Engineer: A tryptophan juts from a helix of our target, a LysR family transcriptional regulator from Candidatus Altarchaeota, and our nanobody's framework closes around it.

The target sequence is: MKPRARIWIEDRGKPLFGDGKIALLETIEWFGSMNRAAQEFGMSYLHAQKKIKTLEKRLGVKLVETTVGGKHGGGSKLTGKGRRLIKNYKKFRDEVDAVMQKMWDLLLQRRASPSL

The starting nanobody, numbered sequentially rather than by an antibody scheme, is: QVQLVESGGGLVQPGGSLRLSCAASGFIFSLAKMSWVRQAPGEGFEWVSSISPRGSVEDGDSAKGRFTTSRDDAKNTLYLQMSNLQPEDTGVYYCATILEDRSGRTYFSWGQGTQVTVSS

Analyst: That is target Trp30, next to Phe31. All structures and binding changes here are predictions, not measurements. Each substitution goes into the template, the best binder so far.

Engineer: Which way does serine 35 to tyrosine, in CDR1, shift affinity?

Analyst: Sharply downward, by prediction. The small serine rests against target Phe31, while the tyrosine variant has no reliable bound arrangement, leaving no contacts to explain the drop.

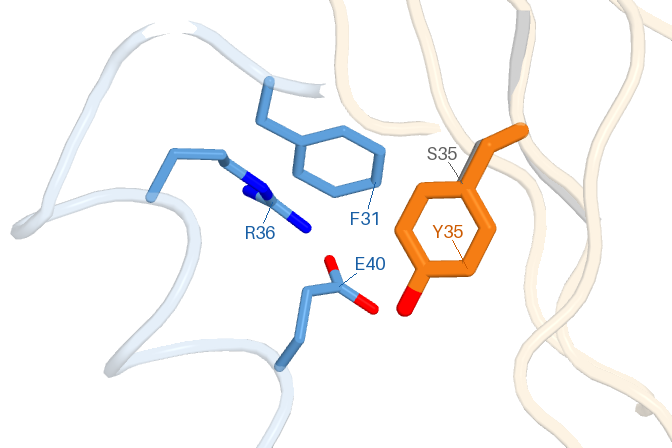
Serine 35 to tyrosine, overlaid on the earlier pose, with the old side chain gray, the new orange, and target Phe31, Arg36 and Glu40 blue. Here and below, any dashes link polar atoms that lie close in one sampled model; the text goes by what most predictions agree on, which may be fewer bonds.

Engineer: Does serine 35 to tyrosine improve binding when paired with glutamate 100 to arginine in CDR3?

Analyst: Yes, predicted binding improves, and this becomes the template. Tyr35 keeps the contact with target Phe31 and reaches Glu40 with a hydrogen bond. Arg100 only grazes target Phe41, where glutamate had no steady partner, so its contacts don't explain why it rescues the tyrosine.

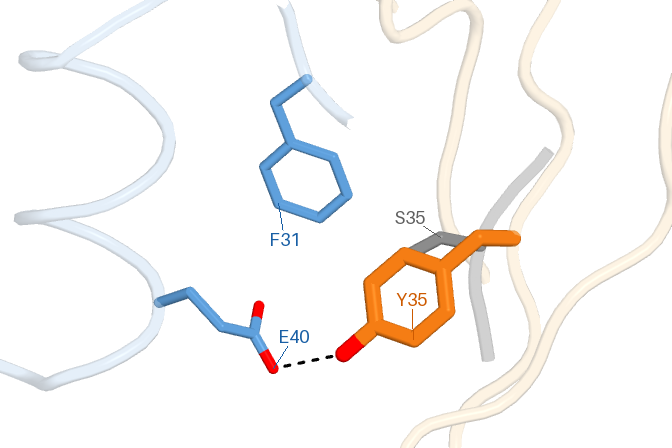
Serine 35 to tyrosine, beside target Phe31 and Glu40.

Engineer: Would isoleucine 98 to phenylalanine, in CDR3, be a step backward?

Analyst: Yes, a large one in the predictions. Isoleucine lightly brushes target Phe31 and Glu40, and phenylalanine yields no dependable complex. Perhaps the rigid ring lacks room.

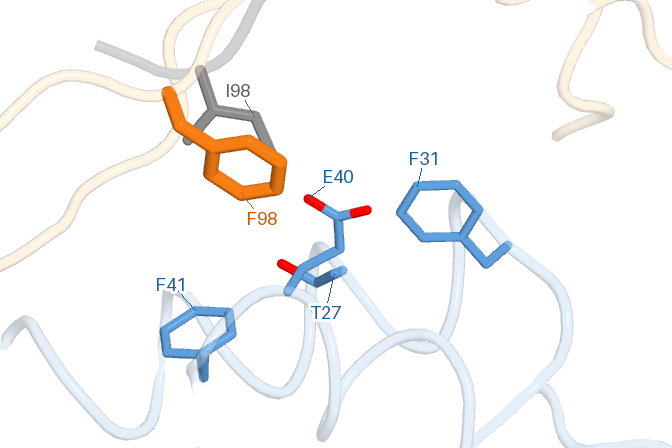
Isoleucine 98 to phenylalanine, near target Thr27, Phe31, Glu40 and Phe41.

Engineer: Is binding impaired by isoleucine 98 to aspartate?

Analyst: Yes, predicted binding is badly impaired, again without a credible placement. An acid may be repelled by target Glu40. Both results suggest this spot suits a moderately sized nonpolar side chain.

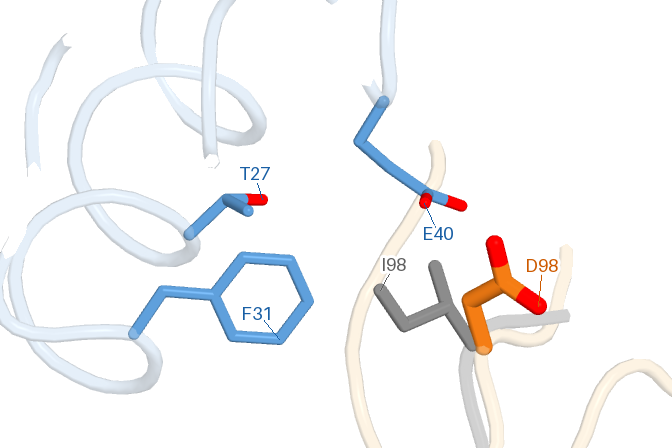
Isoleucine 98 to aspartate, overlaid on the earlier pose near target Thr27, Phe31 and Glu40.

Engineer: Where does affinity go with tyrosine 35 to histidine plus arginine 105 to asparagine, in CDR3?

Analyst: Downward, as modelled. His35 still touches target Phe31 and Glu40 but loses the hydrogen bond. Asn105 hydrogen-bonds to target Asp19, giving up arginine's salt bridges to Asp94 and Asp97. Either loss could be responsible.

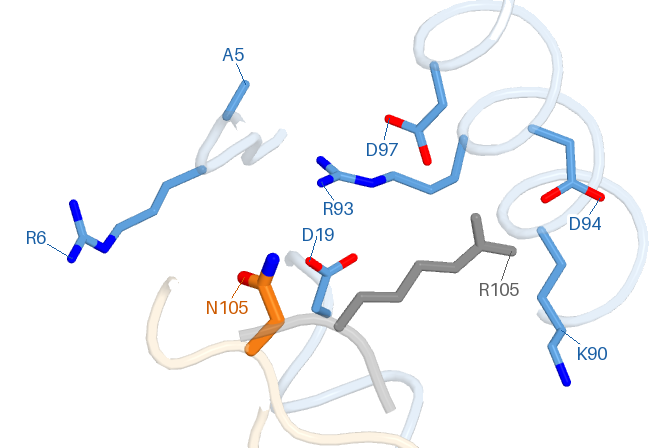
Arginine 105 to asparagine, among target Asp19, Arg93, Asp94 and Asp97.

Engineer: Does arginine 105 to histidine improve binding?

Analyst: No, computed binding is far worse, with no trustworthy pose. Histidine is shorter and mostly uncharged, so it probably cannot replace arginine's bridges to the target aspartates.

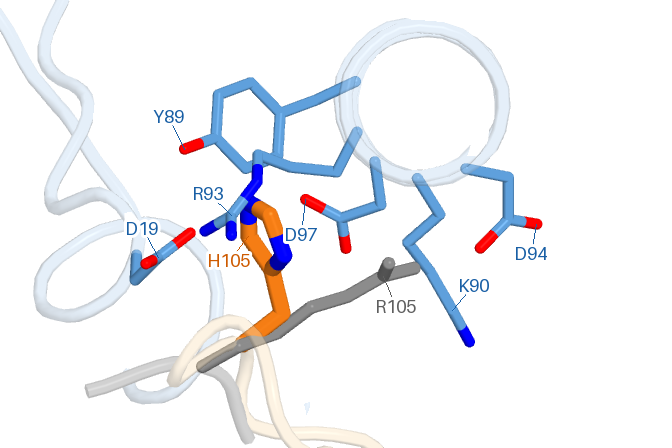
Arginine 105 to histidine, overlaid on the earlier pose near target Asp19, Arg93, Asp94 and Asp97.

Engineer: Would serine 103 to glutamate, in CDR3, set the binder back?

Analyst: Yes, predicted binding worsens. Serine skims several target residues, including Arg4, Arg6 and Asp19. Glutamate settles against Arg4 without a salt bridge, while binder Arg105 loses its bridge to target Asp94, which may be the cost.

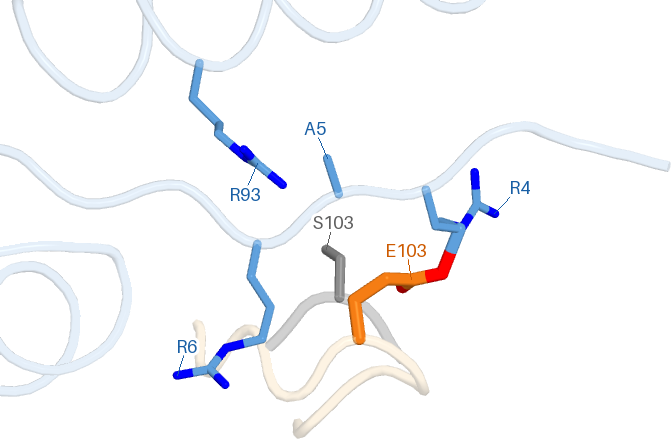
Serine 103 to glutamate, near target Arg4, Ala5, Arg6 and Arg93.

Engineer: Does binding suffer from aspartate 101 to glutamate, also in CDR3?

Analyst: Not at all; it is predicted to strengthen, making this the template. Aspartate had no stable contact, whereas glutamate forms a salt bridge with target Arg4, plausibly because its extra methylene supplies the reach. Binder Arg105 also gains a backbone hydrogen bond to target Asp19.

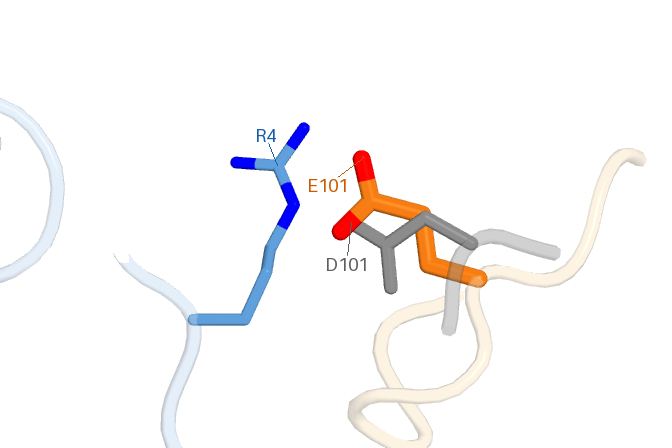
Aspartate 101 to glutamate, beside target Arg4.

Engineer: In which direction does phenylalanine 108 to methionine, in CDR3, move affinity?

Analyst: Neither; expected affinity is about unchanged, so the template stays. The ring lies against target Ala23, Glu26 and Thr27, while methionine meets Glu26 and Trp30. The binder shifts, moving its Tyr35 from target Phe31 to Trp30, and gains seem to offset losses.

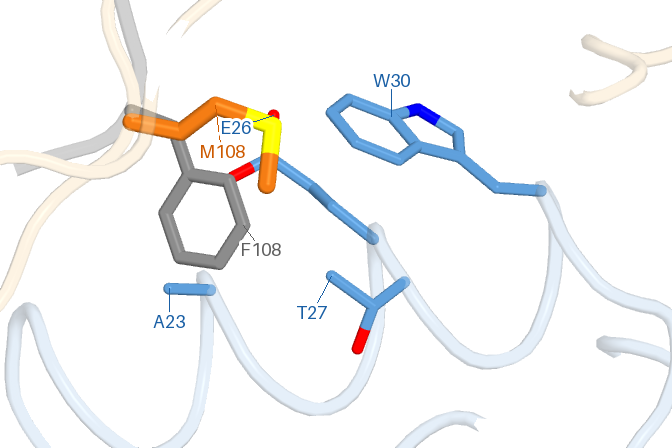
Phenylalanine 108 to methionine, with the old binder overlaid on the new pose, near target Ala23, Glu26, Thr27 and Trp30.

Engineer: Do serine 103 to alanine and glycine 104 to leucine together help binding?

Analyst: No, they weaken it in the predictions. Ala103 gains a backbone hydrogen bond to target Arg6, but Leu104, like glycine, makes only glancing contact. Binder Arg105 loses its bonds to target Asp19 and Asp94, suggesting the loop is disturbed.

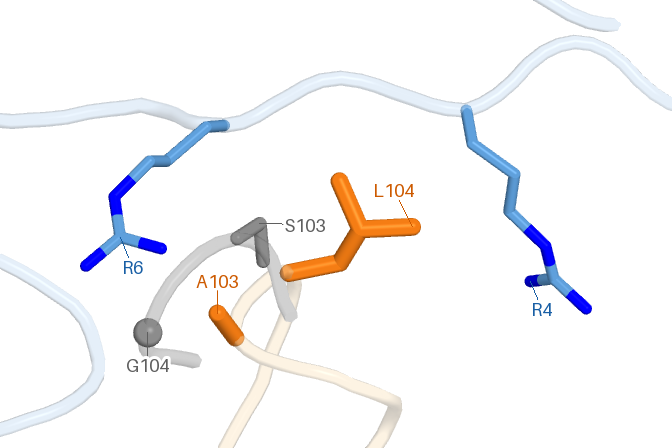
Serine 103 to alanine and glycine 104 to leucine, with the old binder overlaid on the new pose, near target Arg4 and Arg6.

Engineer: Would arginine 105 to lysine be a step backward?

Analyst: No, computed binding roughly stands still, and arginine stays. Lysine keeps the backbone hydrogen bond to target Asp19 and the bridges to Asp94 and Asp97. A long, positive side chain seems to be what matters.

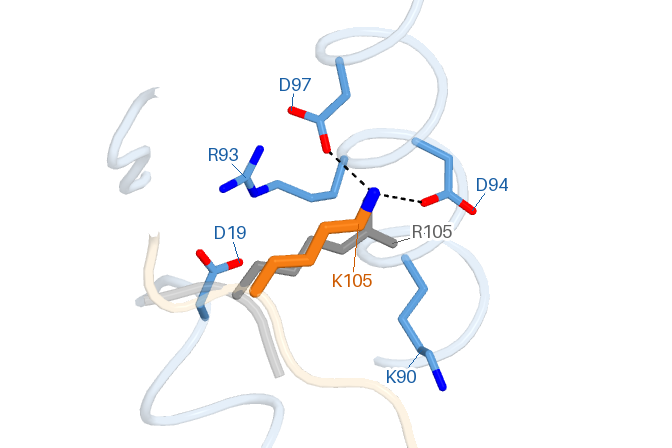
Arginine 105 to lysine, among target Asp19, Arg93, Asp94 and Asp97.

Engineer: Is binding impaired by tyrosine 35 to arginine?

Analyst: Yes, severely, by prediction. Tyrosine's contacts with target Phe31 and Glu40 give way to an uncertain pose. A charge complementary to Glu40 apparently cannot replace the ring and hydroxyl.

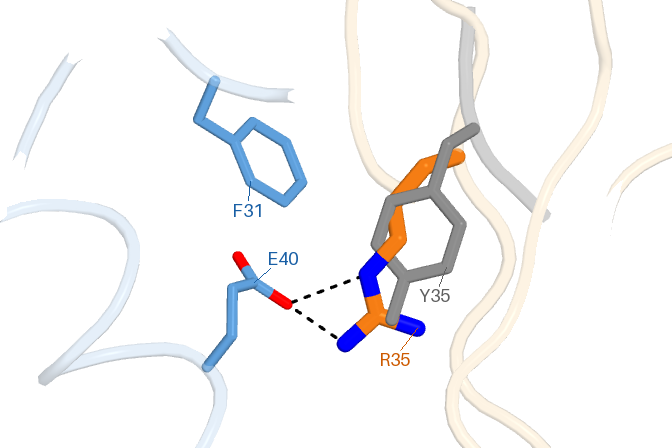
Tyrosine 35 to arginine, near target Phe31 and Glu40.

Engineer: How does affinity shift with tyrosine 35 to proline plus glycine 104 to asparagine?

Analyst: Steeply downward, as computed. Asn104 leans more firmly on target Arg6, but Pro35 retains only target Phe31, losing Glu40. Binder Trp47 also loses its backbone hydrogen bond to Phe31. Proline may distort its strand, though the substitutions aren't separated.

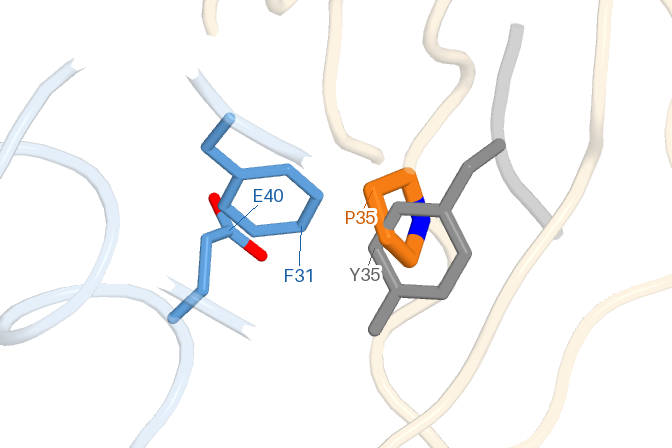
Tyrosine 35 to proline, near target Phe31 and Glu40.

Engineer: Does serine 50 to tyrosine, in CDR2, with phenylalanine 108 to histidine improve binding?

Analyst: No, predicted binding is much worse, and no convincing complex emerges. Tyrosine might crowd target Arg36, which serine hydrogen-bonds to, and polar histidine might suit the patch around target Ala23 poorly. Neither can be blamed alone.

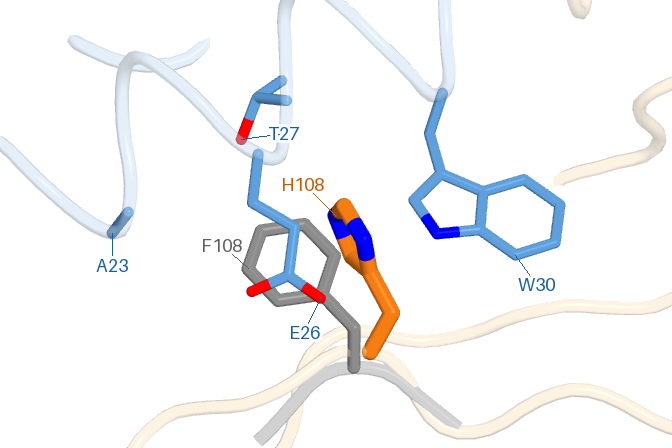
Phenylalanine 108 to histidine, overlaid on the earlier pose near target Ala23, Glu26, Thr27 and Trp30.

Engineer: Would phenylalanine 108 to leucine lose ground?

Analyst: No, it is a predicted step forward and the new template. Leucine keeps target Ala23, Glu26 and Thr27 and adds Trp30. The pose shifts, bringing binder Tyr35 and Trp47 onto Trp30. Methionine gives a similar shift, so leucine's advantage may lie in its branched shape covering more of the helix.

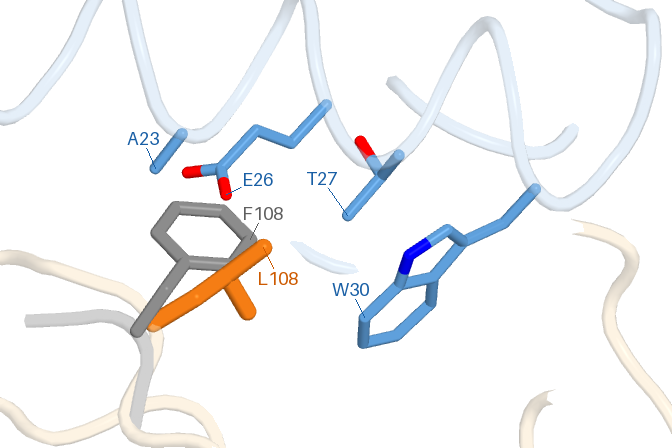
Phenylalanine 108 to leucine, with the old binder overlaid on the new pose, near target Ala23, Glu26, Thr27 and Trp30.

Engineer: Is binding harmed by threonine 106 to valine with leucine 108 to isoleucine, both in CDR3?

Analyst: Not at all; modelled binding is enhanced, and both are kept. Val106 stays against target Phe41 but loses threonine's backbone hydrogen bond to Gly20. Ile108 holds target Ala23, Glu26 and Trp30, releasing Thr27. Replacing a hydroxyl with a methyl may suit Phe41, but the contacts don't explain the gain or credit either substitution.

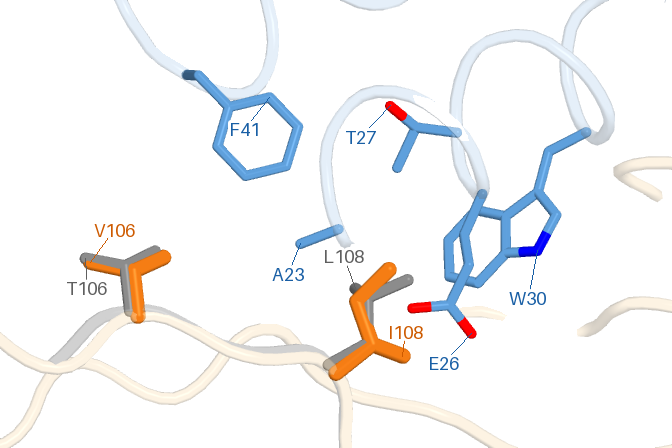
Threonine 106 to valine and leucine 108 to isoleucine, near target Ala23, Glu26, Thr27, Trp30 and Phe41.

Engineer: Which design comes out best overall?

Analyst: That variant, carrying Tyr35, Arg100, Glu101, Val106 and Ile108, is predicted to bind far better than the starting nanobody.

Its sequence is: QVQLVESGGGLVQPGGSLRLSCAASGFIFSLAKMYWVRQAPGEGFEWVSSISPRGSVEDGDSAKGRFTTSRDDAKNTLYLQMSNLQPEDTGVYYCATILRERSGRVYISWGQGTQVTVSS

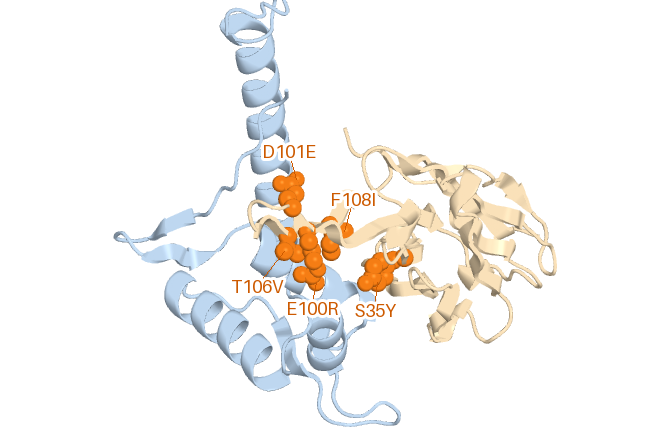
The final complex, with the target pale blue, the binder pale orange, and side chains differing from the start as orange spheres.

Engineer: So what does this target want from a binder?

Analyst: The predictions favor a nonpolar cradle for target Trp30, built from binder Tyr35, Val37, Trp47, Ala96, Ile108 and Trp110. They favor branched aliphatic side chains at 108 and, against target Phe41, at 98 and 106. Tyrosine at 35 reaches target Glu40, but its benefit appears only alongside binder Arg100.

Around that core, they favor charges with reach. Glutamate suits 101, although its bridge to target Arg4 doesn't persist in the final complex. Arginine or lysine suits 105, near the target's aspartates, with arginine finally bridging to Asp19. They argue against phenylalanine or aspartate at 98, arginine at 35, glutamate at 103 and histidine at 105, and suggest caution with loop substitutions that pull binder Arg105 from its acidic partners.